# Mutating a helical minibinder against a bacterial target

The target is a bacterial protein annotated as an immunoglobulin, or possibly one domain of it: MKLTKYERETIICYNEEEATASVYTYNKKLIQKLKRLSKKYPDKVKPERPEHRGAVSYLVPKRCVSVREPYSDRRREADSLRAKAARIRPPSRSIRSENK

The starting design is an 83-residue minibinder: GMDELYDRHENIARTHGNDDAYDHVQELRAAGISSSEEFSARSLAYLDEVDEKNPDDEDGRRQARRLMEEIMDLFSRYMRRNQ

Structure prediction before any mutation:
């Protein structure tokens, strides 16, 4: 039977004694990232169990787990203004300016 | 030892009031399972059975999976700390 999105949870768990966090997830973007990191840092990011029904389980260094600052409405507005200003580019010094 | 490990895991299932998970852990204890690989393989098969037997209980399936993930994680951590 097919698992619903409600059932497909991500669980990240660590304690204050151990240096590793366990990551259990169905999230496809996170799975891609874990697989890529495991290939690049095989001694630090490791699969813990075989993939099962779309879920993976990995061990990662605890210090790799953080909560990012929320993207605020004020920051969103400021970034939008900055992006609009960036569309005003100085005239390009065109390499093809030599055409007749 | 293994007795302490299994006592701890059975207590987790009992504290959550999940008799089915408790019975599953007791079966693995009786079978002498002492590796995290085998414990996990059997527990994932158990979850597949829970899913098949409970097609109309989405939240019950979710809770069972979360509980068993906790149990499997603690089993693996215990084995790593004591090797």
């Amino acid at each position: 039977m097919k698992l619903t999105k409600y059932e497909r949870e991500t669980i990240i768990c660590y304690n204050e004694e151990e240096a590793t966090a366990s990551v259990y997830t169905y999230n496809k973007k996170l799975i891609q990232k874990l697989k890529r990191l495991s290939k690049k840092y095989p001694d630090k990011v490791k699969p813990e169990r075989p993939e099962h029904r779309g879920a993976v389980s990995y061990l990662v260094p605890k210090r790799c787990v953080s909560v990012r600052e929320p993207y605020s409405d004020r920051r969103r507005e400021a970034d939008s203004l900055r992006a609009k200003a960036a569309r005003i580019r100085p005239p390009s010094r065109s390499i093809r300016s030599e055409n007749k | 030892g293994m007795d302490e490990l299994y006592d701890r895991h059975e207590n987790i299932a009992r504290t959550h009031g999940n008799d089915d998970a408790y019975d599953h852990v007791q079966e693995l204890r009786a079978a002498g399972i002492s590796s995290s690989e085998e414990f996990s393989a059997r527990s994932l098969a158990y979850l597949d059975e829970v899913d098949e037997k409970n097609p109309d209980d989405e939240d019950g399936r979710r809770q069972a999976r979360r509980l068993m993930e906790e149990i499997m994680d603690l089993f693996s951590r215990y084995m790593r700390r004591n090797q």

The target site combines a strand surface around I11 and Y24, acidic residues including E7, E9, E18 and E48, and a loop bearing R49, P50, H52 and R53. The binder faces it with helices 3 and 4.

All structures and outcomes here come from computation rather than measurement. Each step mutates the working design, the best binder so far, and only improvements carry forward. Mutated residues belong to the binder, and the partners they contact belong to the target.

## Step 1: R62H+E69F+R77P

On helix 4, R62 forms a salt bridge with E9, E69 with R49, and R77 with E18. With these mutations, predicted binding deteriorates sharply.

No reliable pose emerges. Lost charge pairs may be responsible, and proline may also distort the helix.

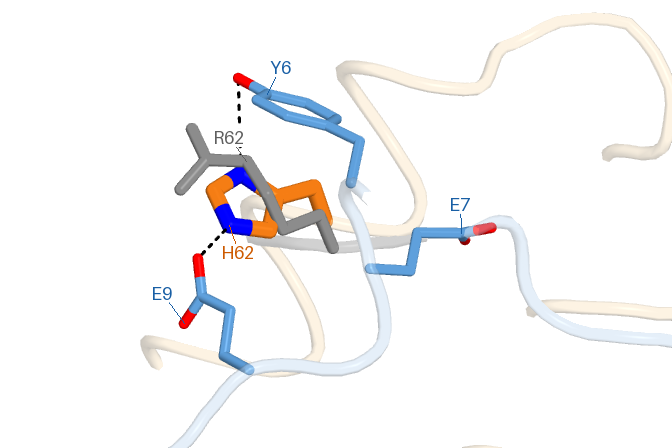
R62H beside target Y6, E7 and E9, with the old side chain gray, the new one orange and target residues blue. These views use one predicted model apiece and draw its polar contacts as dashes; the text follows the consensus of the predictions, so the two can differ.

## Step 2: R66M+D73N+R81N

Along the same helix, R66 pairs with E9, D73 hydrogen-bonds to S22, and R81 pairs with E17 and E18. The mutated binder likely ranks far below the working design.

It cannot be placed with confidence, plausibly because fewer arginines remain to meet the target's glutamates.

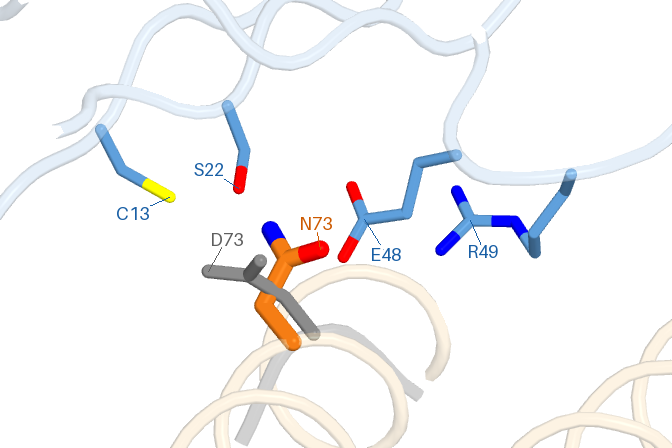
D73N near target C13, S22, E48 and R49.

## Step 3: P55L+R61L+R62A

Loop residue P55 grazes M1, while R61 and R62 form salt bridges with E7 and E9, respectively. Modeling suggests a large loss of affinity.

The binding geometry is again uncertain. Neither leucine nor alanine can complement a negative charge, which may explain the drop.

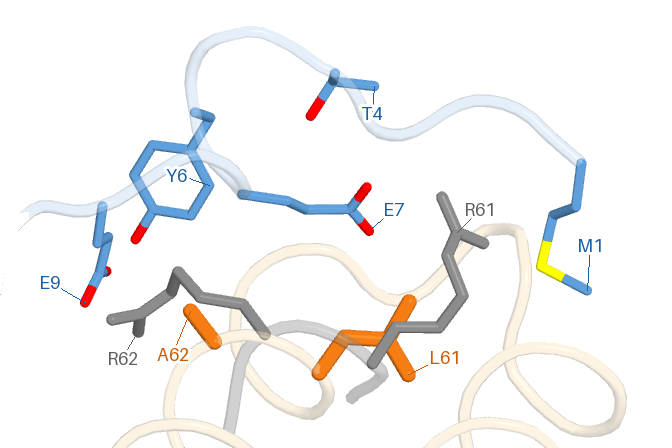
R62A and R61L near target M1, Y6, E7 and E9.

## Step 4: Q26R+S40T+L44F

Q26, on helix 2, has no stable target contact. On helix 3, S40 rests against R49 and L44 against H52. The variant is predicted to bind better and becomes the working design.

T40 stays against R49, F44 reaches both P50 and H52, and R26 finds no lasting partner. The broader aromatic surface may suit this target loop, though its contribution is not isolated.

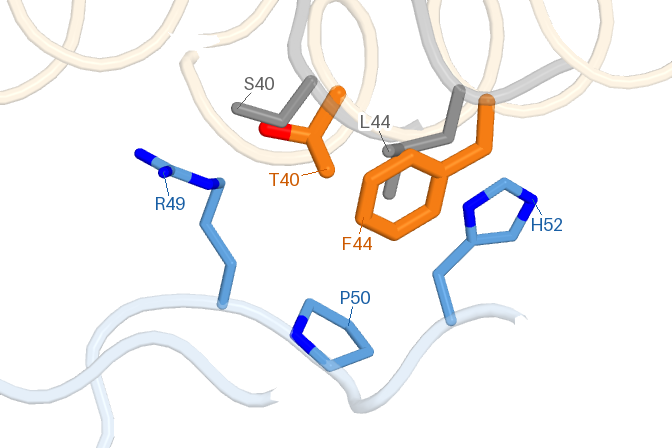
L44F and S40T beside target R49, P50 and H52.

## Step 5: R62Y+R77Y+R80Q

R62, R77 and R80 pair with E9, E18 and E48, and R77 also hydrogen-bonds to S22 and the C13 backbone. Taken together, the mutations appear to strongly disfavor modeled binding.

There is no dependable pose. Tyrosine and glutamine can form hydrogen bonds, but these probably cannot stand in for the salt bridges.

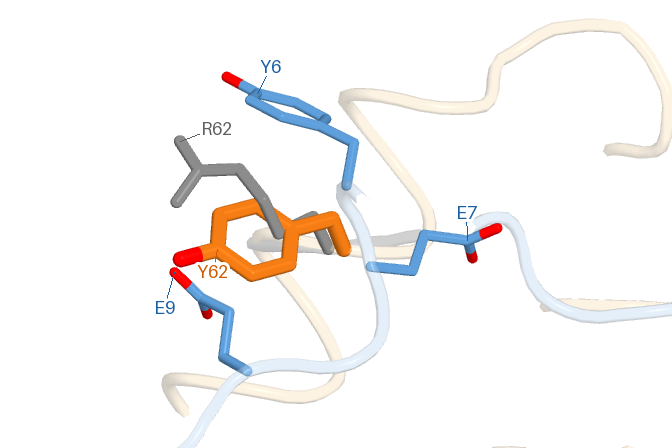
R62Y laid onto the earlier design's pose, near target Y6, E7 and E9.

## Step 6: D48S+E69K

D48, on helix 3, hydrogen-bonds to H52. E69 lies against I11 and Y24 while pairing with R49. Computed binding weakens relative to the working design.

S48 keeps the hydrogen bond and K69 keeps the packing, but the R49 salt bridge disappears. A positive lysine may be unwelcome so near that arginine.

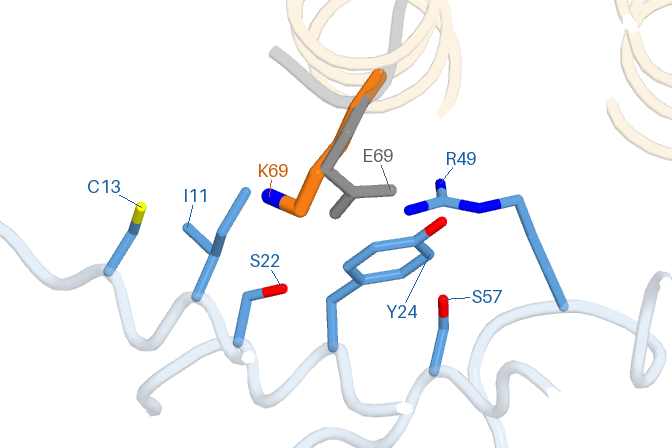
E69K near target I11, Y24 and R49.

## Step 7: D3S+E58V+E69V

D3, on helix 1, has no regular partner. E58, on helix 4, hydrogen-bonds to T4 and sits near the like-charged E7, while E69 touches I11, Y24 and R49. This binder is expected to rank above the working design, and replaces it.

V58 lies against Y6 and E7, V69 against I11 and Y24, and S3 remains unengaged. Less repulsion and a better nonpolar match may outweigh the lost T4 hydrogen bond and R49 salt bridge.

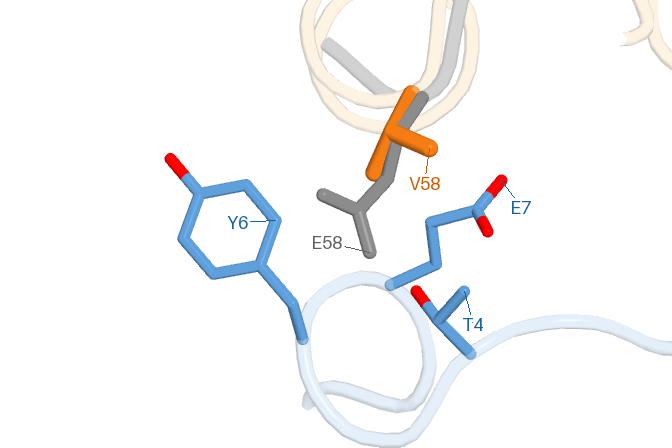
E58V beside target T4, Y6 and E7.

## Step 8: R61P+R80Q

R61 touches M1 and pairs with E7, while R80 touches L59 and pairs with E48. Modeling points to a steep fall in affinity.

P61 only brushes E7, and Q80 makes no persistent contact. The missing salt bridges are a likely cause, perhaps compounded by proline straining helix 4.

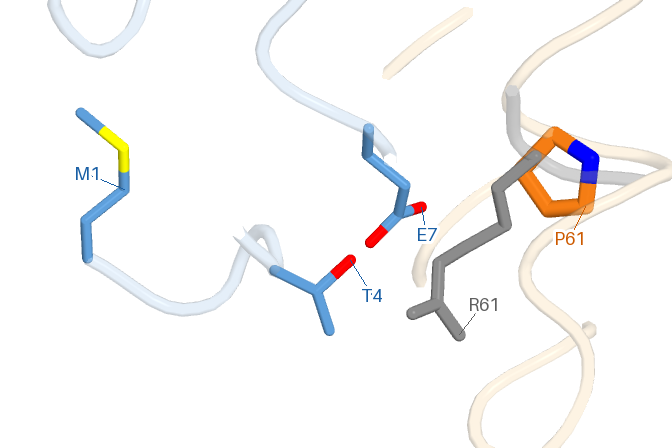
R61P near target M1, T4 and E7.

## Step 9: H16S+Y22L

H16 and Y22 sit on helices 1 and 2, and neither consistently touches the target. The variant is predicted to bind better and becomes the working design.

The new residues also lack stable target contacts, although binder R77 gains a hydrogen bond to T20. The contacts do not clearly explain the gain.

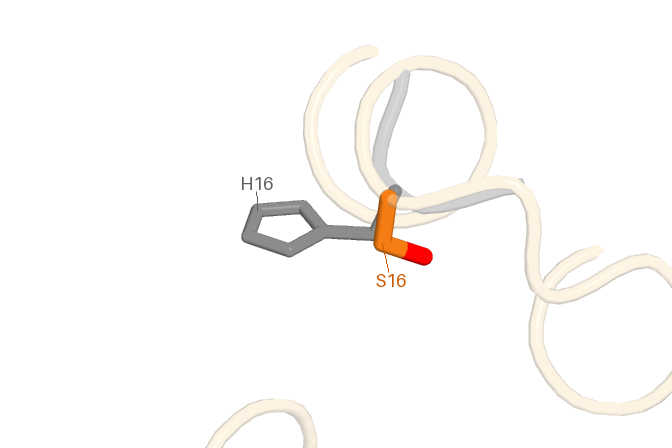
H16S, with no target residue close enough to draw.

## Step 10: R65W+R66H

R65 extends from helix 4 across L3, Y24 and Y26, hydrogen-bonding to Y26. R66 pairs with E9. As a pair, the mutations appear highly unfavorable for predicted binding.

W65 contacts H52 instead, while H66 hydrogen-bonds to E9 and touches I11. These contacts seem poor compensation for the tyrosine packing and the salt bridge.

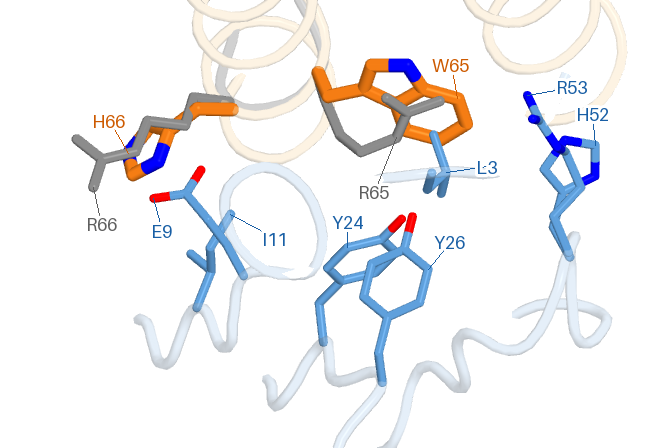
R65W and R66H among target E9, I11, Y24, Y26 and H52.

## Step 11: P55L+D73L+S76W

P55 skims M1, while D73 and S76 on helix 4 hydrogen-bond to S22 and R49, respectively. Predicted binding deteriorates greatly.

No convincing complex results. Bulky hydrophobic groups may fit poorly in these small polar positions.

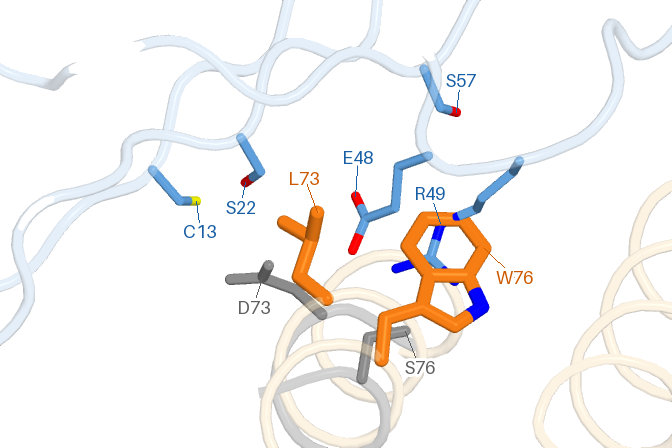
D73L and S76W laid onto the earlier design's pose, near target S22, E48 and R49.

## Step 12: T40I+R65N+V69T

T40 hydrogen-bonds to R49, R65 spans L3, Y24 and Y26, and V69 covers I11 and Y24. With these changes, the binder is expected to rank far below the working design.

I40 and T69 keep their packing partners, but I40 loses the hydrogen bond. N65 bonds to Y24 and R53 without reproducing arginine's packing, which suggests that reach matters here.

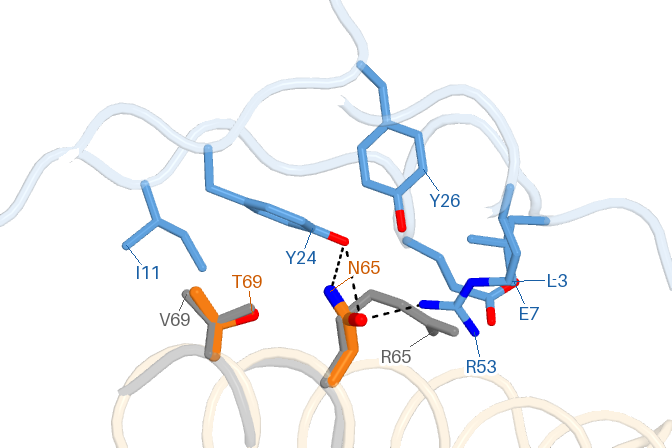
R65N and V69T near target L3, I11, Y24, Y26 and R53.

## Step 13: F44Q+R61M

F44 rests against R49 and H52, and R61 engages M1 and E7. Modeling suggests that the binder loses affinity.

Q44 keeps contact with H52 and hydrogen-bonds to the P50 backbone, while M61 scarcely reaches E7. Binder R65 picks up a salt bridge to E7, perhaps cushioning the loss.

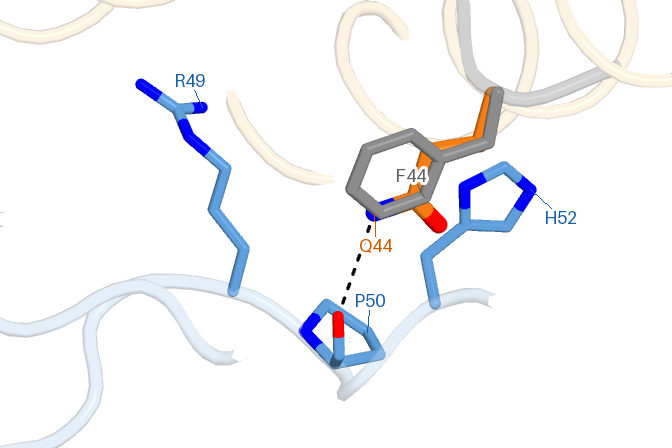
F44Q beside target R49, P50 and H52.

## Step 14: D48Y+M72L

D48 hydrogen-bonds to H52, and M72, on helix 4, lies against R49. The variant is predicted to bind far worse.

Y48 trades the hydrogen bond for packing against H52 and R53, while L72 preserves methionine's contacts. Binder T40 loses its hydrogen bond to R49 and F44 its packing there, so the fit along this loop may be disturbed.

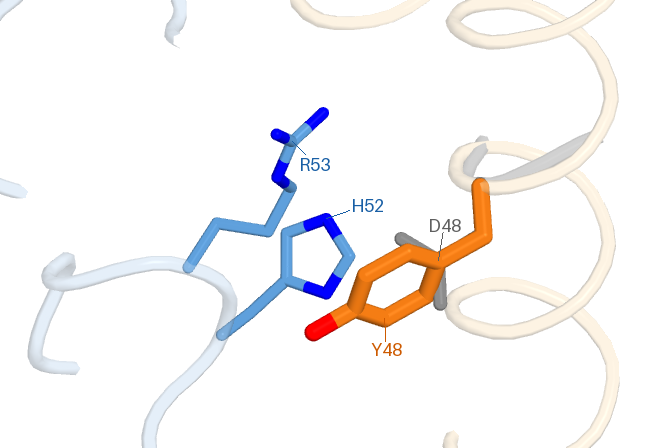
D48Y beside target H52 and R53.

## Step 15: F44Y+S76G

F44 touches R49 and H52, and S76 hydrogen-bonds to R49. Together, the mutations appear about neutral for computed binding, so the working design stays.

Y44 lies against P50 and H52 and bonds to the P50 backbone, while G76 loses the R49 bond. Either both changes are tolerated or their effects cancel.

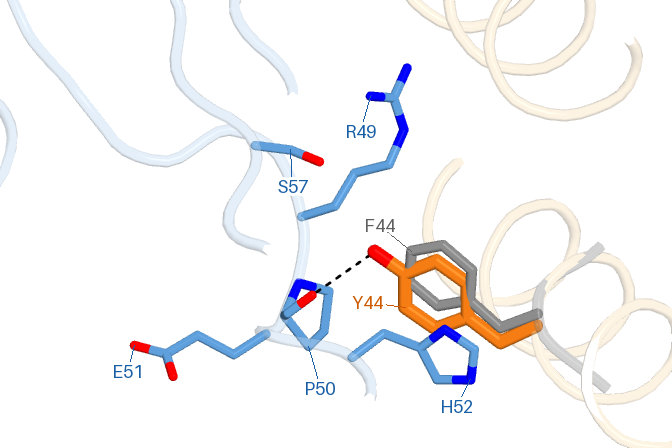
F44Y near target R49, P50 and H52.

## Step 16: R66K+V69Y+S76Y

R66 pairs with E9, V69 sits against I11 and Y24, and S76 bonds to R49. Predicted binding drops sharply.

K66 retains the salt bridge, Y69 extends to C13, S22 and R49, and Y76 meets E48 and R49. The large rings may crowd the interface, since binder T40, F44 and R65 all lose interactions.

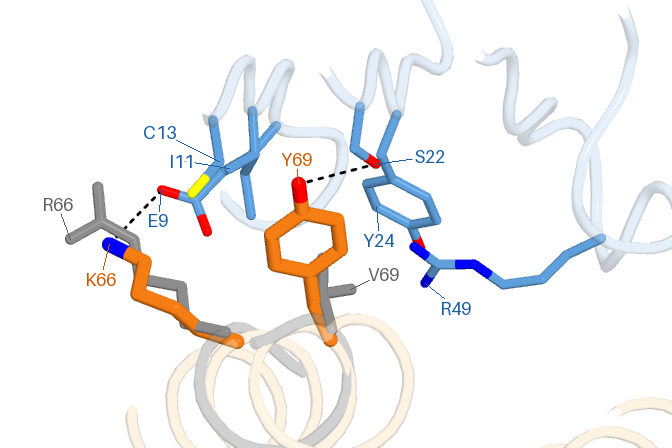
V69Y and R66K among target E9, I11, C13, S22, Y24 and R49.

## The final design

The best design comes from step 9 and carries D3S+H16S+Y22L+Q26R+S40T+L44F+E58V+E69V. It is predicted to bind far better than the start, with a confidently modeled interface.

Final sequence: GMSELYDRHENIARTSGNDDALDHVRELRAAGISSSEEFTARSFAYLDEVDEKNPDDVDGRRQARRLMVEIMDLFSRYMRRNQ

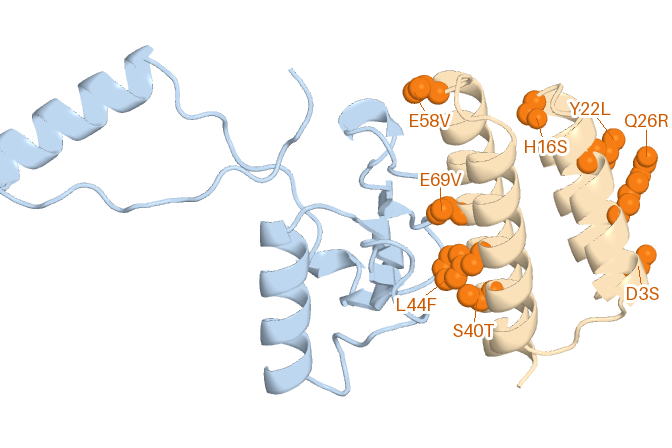
The final complex, with the target pale blue, the binder pale orange and side chains that differ from the start as orange spheres.

## What this target wants

Because mutations come in groups, preferences at single positions are inferences. The predictions favor a row of arginines on binder helix 4: R61 for target E7, R62 and R66 for E9, R77 and R81 for E18, and R80 for E48. Binder R65 adds a long side chain across L3, Y24 and Y26.

They also favor compact nonpolar residues, with valine at 58 against Y6 and E7 and at 69 against I11 and Y24. Facing the target's R49 to R53 loop, the preferred set is T40, an aromatic residue at 44, D48 and M72. Small side chains seem to suit 73 and 76, with D73 bonding to S22.

The predictions argue against removing the interface arginines, putting proline in helix 4, placing lysine at 69, or adding bulky rings at 48, 69 or 76.